The target was a ClpA/ClpB-like protein: MSKSLSPEAVEALRRLNDVGVGQEAPKLAQSITAELLAGGLVAEASGGDVEITCNGRQYLSGDCD

The starting antibody Fv, with VH and VL each numbered sequentially: VH: EVQLVQSGAEVKKPGESLKISCKGSGYSFADKSIGWVRQMPGKGLEWMGIILLFNDDTRYSPSFQGQVTISADKSITTAYLQWSSLKASDTAMYYCARKTRKGSLARLHWGQGTLVTVSS VL: DIVMTQTPLSSPVTLGQPASISCRSSQSLLRGNGKTLLYWLQQRPGQPPRLLIYEASNRASGVPDRFSGSGAGTDFTLKISRVEAEDVGVYYCMQNVDNLRTFGGGTKVEIK

Predicted starting complex, target first:
């Protein structure tokens, strides 16, 4: 399990959490994507993109809104 | 139905250690968290910190960082709040809390409270 | 940290009359996903708190419709349209933008 994310990974996760309907997901470095995937904070979506998971939301807010 | 049951009231002396518990019942806790709240006598609510059960990550409000330890045993869905050395100023009611969501409805579950009295 | 400021500190109200409680946050509680992470809690004397309103305006399960929440950004209001004896207690706003939650100072509602 992820213990502590890099500051860059935390920022990427926040940006993913803030993606609205019809908005383009942020481009992430492969190393950041790998870090978030390894922690289970994001999951692979179609087309090779990632989306935030319930655990990812909990990492940010403590709740999985 | 989700319930949070806390351990019983405590009367302690300054310098003693203490670990109080908050046992949840119900469904999977894999994607849930448990928070702790202090309420000093006659005062408002203060957020102490939270444990994320999926990875055991803990987060503390700044005034509580280093003052308490939050932990959990996921196998019995129990969270703990622990002091290594109590102070008279730790006299308070302590609540655990957990947010859940069913569809669009959010719920916030609270334990019944644990009164800790530290006589100086 | 996000500071939550409640007014008034005390709200004595005649039974059956309305009450209005204000909460202001030091920064916006609106997330990019459109949710406003502002919550109202009620604490009756001698009881743990309970959730009244989540995400600024949504009543929690079992909460009477005389309770309503409104507001956006940094300025929020809880209204009780007709105060009943069971509504006596302290009301708190709470933000949950990060996993560092904070509470307002509380508003005591009492029957005068």
């Amino acid at each position: 399990m992820s213990k502590s994310l890099s500051p860059e990974a935390v920022e990427a996760l926040r940006r993913l959490n803030d993606v609205g309907v019809g908005q383009e997901a942020p481009k992430l470095a492969q190393s950041i994507t790998a870090e978030l995937l390894a922690g289970g904070l994001v999951a692979e979506a179609s087309g090779g993109d990632v989306e935030i998971t319930c655990n990812g939301r909990q990492y940010l807010s403590g709740d999985c809104d | 139905e989700v319930q949070l049951v806390q351990s019983g009231a405590e009367v302690k002396k300054p310098g003693e250690s203490l670990k109080i518990s908050c046992k949840g019942s119900g469904y999977s806790f894999a994607d849930k968290s448990i928070g702790w709240v202090r309420q000093m006598p006659g005062k408002g609510l203060e957020w102490m910190g939270i444990i994320l059960l999926f990875n055991d990550d803990t987060r503390y409000s700044p005034s509580f960082q280093g003052q308490v330890t939050i932990s959990a045993d996921k196998s019995i869905t129990t969270a703990y709040l622990q002091w290594s050395s109590l102070k008279a100023s730790d006299t308070a009611m302590y609540y655990c809390a957990r947010k859940t969501r069913k569809g669009s409805l959010a719920r916030l579950h609270w334990g019944q409270g644990t009164l800790v009295t530290v006589s100086s | 940290d996000i500071v939550m400021t409640q007014t008034p500190l005390s709200s004595p109200v005649t039974l059956g009359q309305p009450a209005s409680i204000s909460c202001r946050s030091s920064q916006s509680l609106l997330r990019g996903n459109g949710k406003t992470l502002l919550y109202w809690l009620q604490q009756r004397p001698g009881q743990p708190p309970r959730l009244l309103i989540y995400e600024a305006s949504n009543r929690a399960s079992g909460v009477p419709d005389r309770f309503s929440g409104s507001g956006a950004g940094t300025d929020f209001t809880l209204k009780i349209s007709r105060v009943e004896a069971e509504d006596v207690g302290v009301y708190y706003c709470m933000q949950n933008v990060d996993n560092l939650r904070t509470f307002g100072g509380g508003t005591k509602v009492e029957i005068k």

Nothing was measured at the bench, so every structure and outcome here is a computed prediction.

Round 1 tried VL Arg101→Asn, removing an arginine that formed a salt bridge with target Asp63. The variant was predicted to bind more weakly, and the starting design remained the template. No reliable pose emerged, but asparagine may have been too short to reach the target.

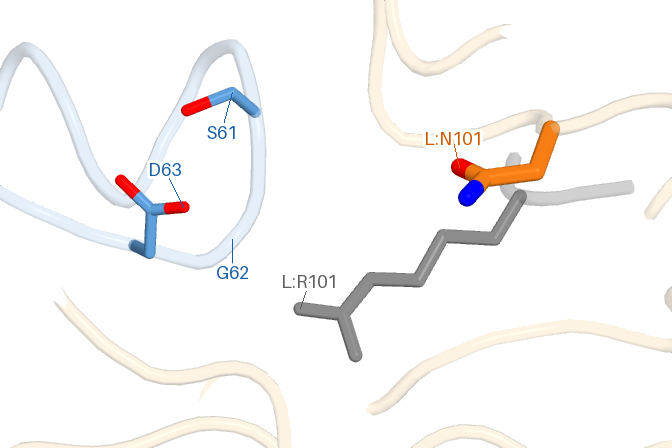
VL Arg101→Asn, with the old side chain in gray, the new one in orange, and target Ser61, Gly62 and Asp63 in blue. Throughout, dashed lines are the polar contacts of just the one model drawn; the text follows the consensus of the predictions, so the two can differ.

Round 2 made the swap VL Asn99→Glu. The asparagine hydrogen-bonded to the backbone of target Tyr59 and Leu60 and rested against Ser61. Predicted binding hardly changed, and the swap was dropped. Glutamate kept the Leu60 and Ser61 contacts but not the Tyr59 bond. VL Arg101 also lost its salt bridge, while a new bond from VL Asn96 to the target's Ser61 backbone perhaps compensated.

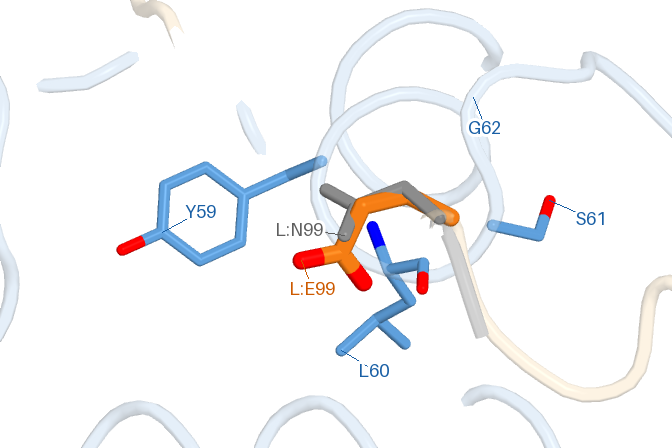
VL Asn99→Glu beside target Tyr59, Leu60, Ser61 and Gly62.

In round 3, VL Leu37→Arg replaced a CDR-L1 residue that had no lasting contact with the target. This design was predicted to bind more tightly and became the template. The arginine hydrogen-bonded to target Ser61 and formed salt bridges with Asp63 and Asp65, and VH Arg101 also paired with that Asp65. A long, positive side chain probably suited this acidic end of the target.

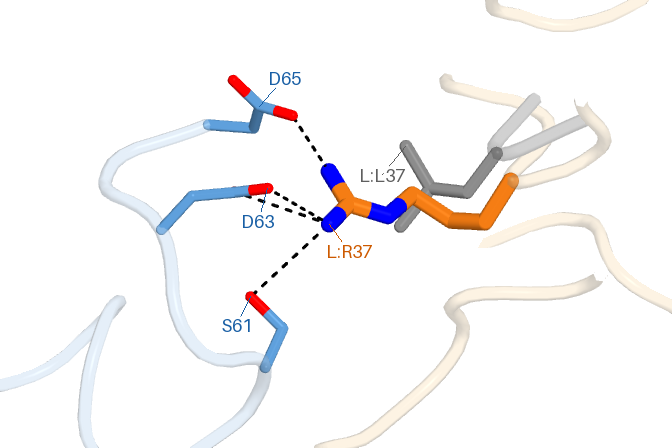
VL Leu37→Arg with target Ser61, Asp63 and Asp65.

Round 4 combined VL Gly32→Arg with VL Arg37→Ser. The glycine's backbone bonded to target Asp18, while Arg37 held the contacts just described. The pair ranked worse and was discarded. Its pose was uncertain; losing the salt bridges was a plausible cause, though crowding at the former glycine could also have mattered.

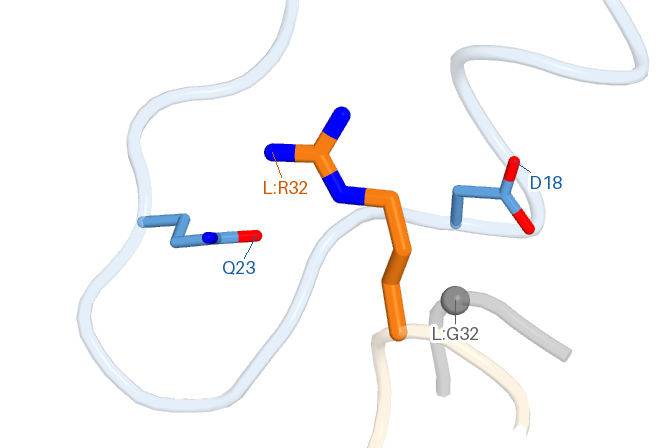
VL Gly32→Arg near target Asp18 and Gln23.

Round 5 put VL Asp98→Val and VL Arg101→Leu into CDR-L3. In the template, Asp98 only grazed target Leu60 and Ser61, and Arg101 hydrogen-bonded to the Ser61 backbone. Binding was predicted to be weaker, with no dependable pose to inspect. A leucine side chain cannot make that bond, but neither swap could be blamed separately.

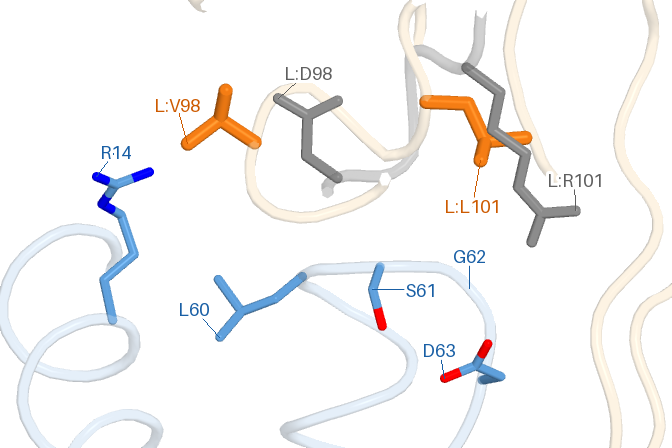
VL Asp98→Val and Arg101→Leu with target Arg14 and Leu60 through Asp63.

VL Lys35→Arg, in round 6, changed a CDR-L1 lysine with no consistent partner on the target. It ranked about level with the template and was not kept. The arginine lay against target Asp65 in a salt bridge, and VL Asn99 gained a bond to the target's Leu60 backbone. Perhaps Asp65 was already well supplied with positive partners.

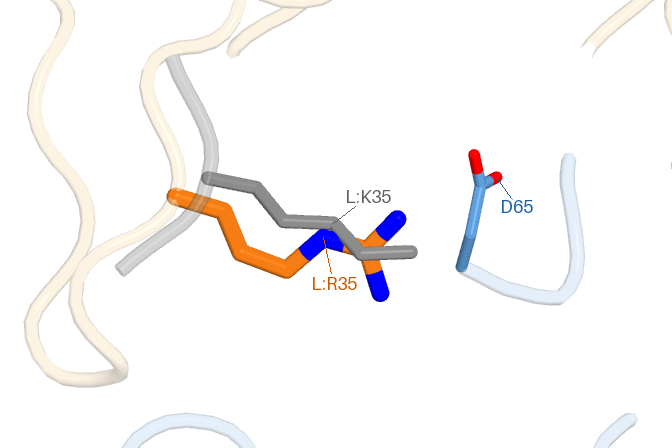
VL Lys35→Arg and target Asp65.

Round 7 paired VL Asp98→Leu with VL Arg101→Leu, again replacing the aspartate that brushed target Leu60 and Ser61 and the arginine bonded to Ser61. The result ranked far worse and could not be placed with confidence. Purely hydrocarbon side chains may have been a poor match for the polar groups there.

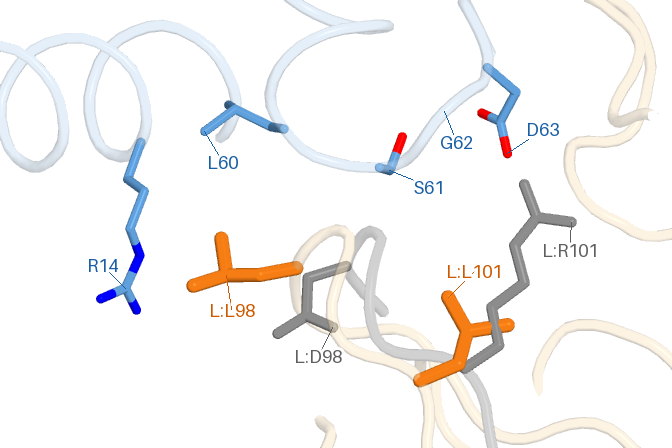
VL Asp98→Leu and Arg101→Leu alongside target Arg14 and Leu60 through Asp63.

Round 8 tested VH Asn55→Ser, in CDR-H2, with VL Asp98→Val. Both old residues made only glancing contact, the asparagine with target Tyr59 and the aspartate with target Leu60 and Ser61. This variant was predicted to bind worse. Serine had no stable contact and valine touched as lightly as aspartate had, so the contacts did little to explain the drop.

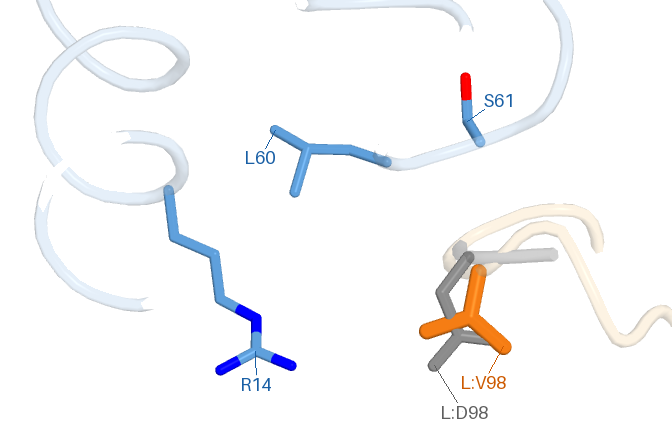
VL Asp98→Val near target Arg14, Leu60 and Ser61.

In round 9, VH Phe54→Thr came with VL Arg37→His. The CDR-H2 phenylalanine sat against target Leu41, Asn55 and Gln58, and the arginine engaged target Ser61, Asp63 and Asp65. The design was predicted to bind far more weakly, and its pose was unreliable. Threonine offers much less packing surface, and histidine is shorter than arginine and mostly neutral, so either could have contributed.

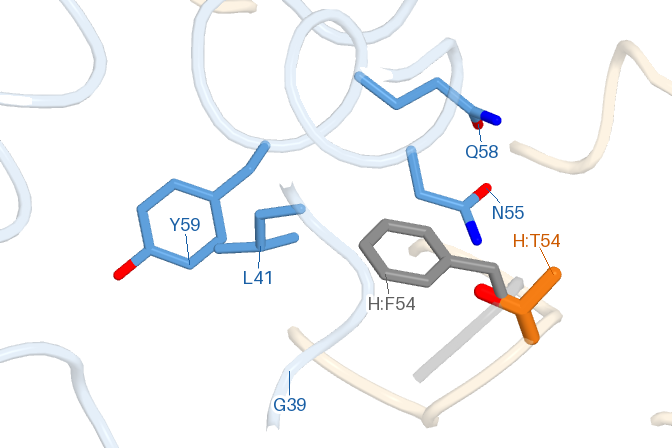
VH Phe54→Thr, laid onto the earlier design's pose, with target Leu41, Asn55, Gln58 and Tyr59.

Round 10 made VH Arg101→Thr in CDR-H3 and VL Glu55→Lys in CDR-L2. The arginine formed a salt bridge with target Asp65, while the glutamate held a like charge near that same residue. The ranking was essentially unchanged, so the round 3 template stayed. Lysine took over the salt bridge as threonine fell out of contact, which looked like an even trade, although hydrogen bonds elsewhere in VL shifted too.

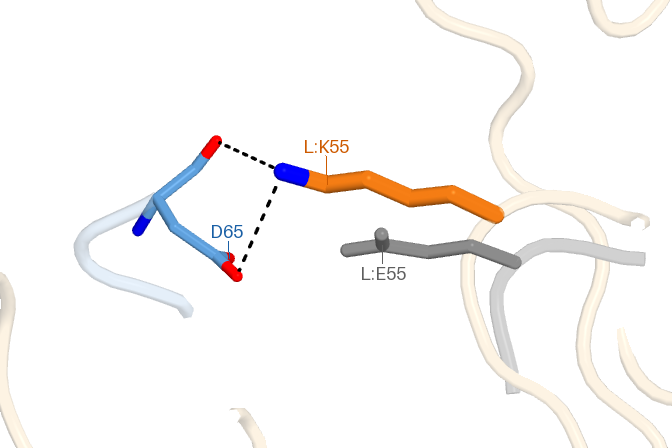
VL Glu55→Lys next to target Asp65.

Round 11 tried VL Asn99→Trp. In the template, this asparagine bonded to the backbone of target Tyr59, Leu60 and Gly62 and leaned on Ser61. Tighter binding was predicted, and the variant became the template. Tryptophan kept the backbone-to-backbone bond with Leu60 and the Ser61 packing but gave up the other bonds, and VL Gly32 let go of target Asp18. The broad ring may have covered the surface better than asparagine or glutamate, though no new contact accounted for the gain.

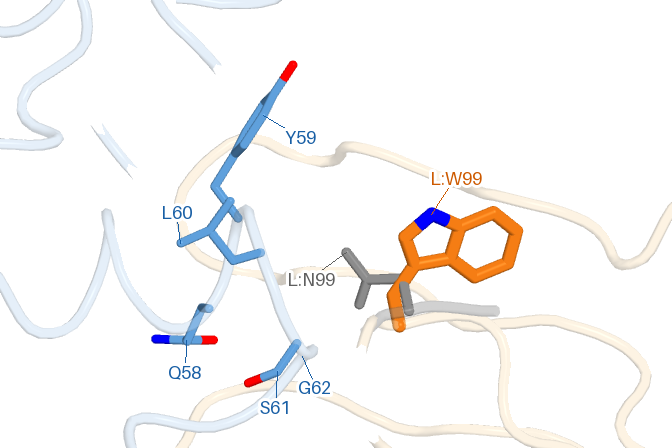
VL Asn99→Trp with target Gln58 through Gly62.

Round 12 reversed a charge in CDR-H1 with VH Asp31→Lys, where the aspartate lay against target Asp63. It ranked much the same and was set aside. The backbones of Lys31 and VH Ser33 bonded to target Gln58, and CDR-H2 picked up target Lys3, but VL Arg31 lost its salt bridge to target Asp18. Gains and losses may have cancelled.

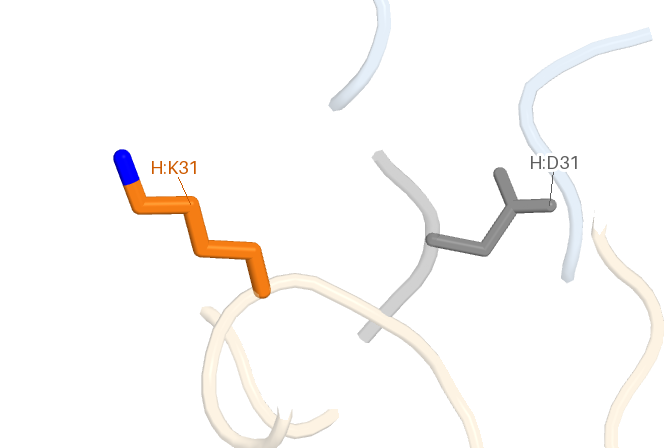
VH Asp31→Lys, with the old binder laid onto the new pose and no target residue close enough to draw.

VH Asp31→Glu, in round 13, lengthened that same neighbor of target Asp63 while keeping its charge. Predicted binding held steady, and the template kept its aspartate. The same backbone bonds to target Gln58 appeared, while VL Arg37 traded its bridge to target Asp65 for a bond to Ser61. Charge at VH position 31 seemed to matter little.

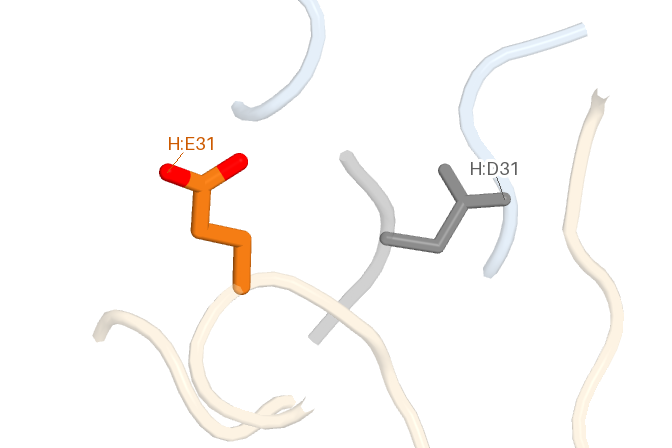
VH Asp31→Glu, with the old binder overlaid on the new pose and no target residue within drawing range.

Round 14 made VH Arg59→Thr, replacing a CDR-H2 arginine that hydrogen-bonded to the backbone of target Tyr59. With this swap alone, the design was predicted to bind far worse. Threonine made no persistent contact, presumably because it could not span the gap.

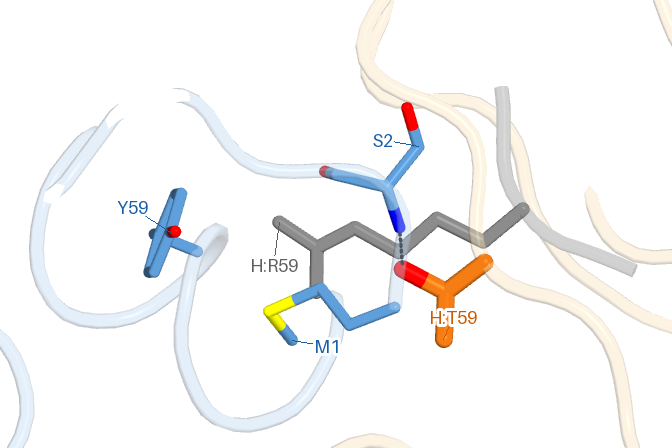
VH Arg59→Thr with target Met1, Ser2 and Tyr59.

In round 15, VH Leu52→Asp put a charge where a CDR-H2 leucine had nestled against target Gln58. It ranked worse and was dropped. Aspartate did hydrogen-bond to Gln58, and VH Ser33 and Asn55 gained packing, but VH Phe54 lost touch with target Leu41. The new contacts apparently did not make up for the lost nonpolar packing.

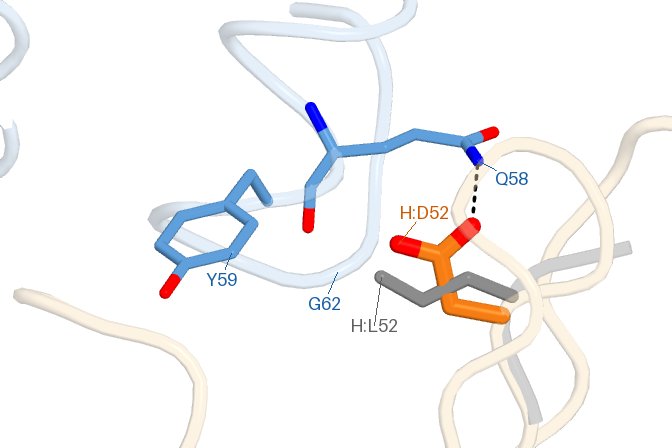
VH Leu52→Asp beside target Gln58, Tyr59 and Gly62.

Round 16 joined VH Lys32→Arg, in CDR-H1, with VL Arg101→Tyr. The lysine's backbone bonded to target Gln58, while the VL arginine by now only skimmed target Ser61 and Asp63. The pair was predicted to bind better and was kept. Arg32 settled against target Cys64, and Tyr101 hydrogen-bonded to the target's Ser61 backbone. VH Ser33 took up bonding to target Gln58 and VL Gly32 regained target Asp18, while VL Asn96 lost its bond to Ser61. Tyrosine may have offered the polar reach that asparagine and leucine lacked, but the credit could not be divided between the swaps.

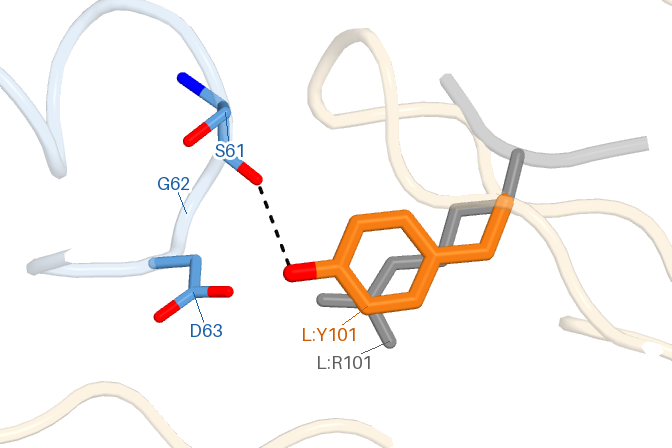
VL Arg101→Tyr with target Ser61, Gly62 and Asp63.

That design was the best overall, carrying VH Lys32→Arg and VL Leu37→Arg, Asn99→Trp and Arg101→Tyr. It ranked far better than the start, with moderate confidence in its predicted interface.

Its sequence: VH: EVQLVQSGAEVKKPGESLKISCKGSGYSFADRSIGWVRQMPGKGLEWMGIILLFNDDTRYSPSFQGQVTISADKSITTAYLQWSSLKASDTAMYYCARKTRKGSLARLHWGQGTLVTVSS VL: DIVMTQTPLSSPVTLGQPASISCRSSQSLLRGNGKTRLYWLQQRPGQPPRLLIYEASNRASGVPDRFSGSGAGTDFTLKISRVEAEDVGVYYCMQNVDWLYTFGGGTKVEIK

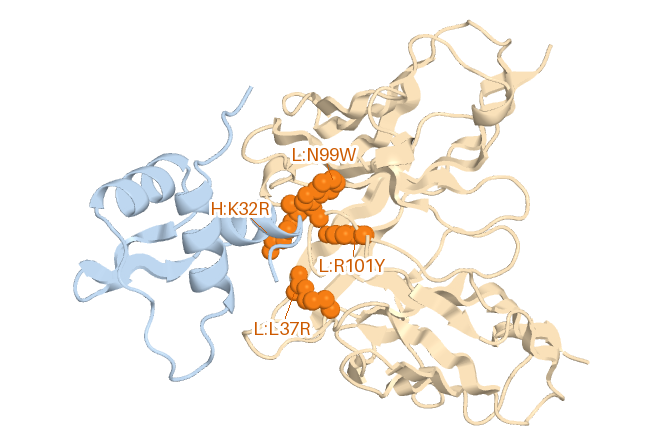
The whole final complex, with the target in pale blue, the binder in pale orange and the side chains that differ from the start as orange spheres.

The predictions favored a binder that gripped the target's C-terminal stretch, from Gln58 to Asp65. Its acidic Asp63 and Asp65 suited long, positive side chains, most clearly VL Arg37, supported by VH Lys99 and Arg101. The target's backbone at Tyr59 and Ser61 suited hydrogen-bond donors with reach, namely VH Arg59 and, less certainly, VL Tyr101. Large nonpolar side chains supplied the packing: VL Trp99 on target Ser61, VH Leu52 on target Gln58, and VH Phe54 across target Leu41, Asn55 and Gln58.

The predictions argued against shortening VH Arg59 or making VH Leu52 acidic, and against asparagine at VL position 101. Paired swaps also cautioned against leucine there, hydrophobic replacements for VL Asp98, and giving up VL Arg37 or VH Phe54. Another salt bridge to target Asp65 or a charge reversal at VH position 31 brought no predicted benefit.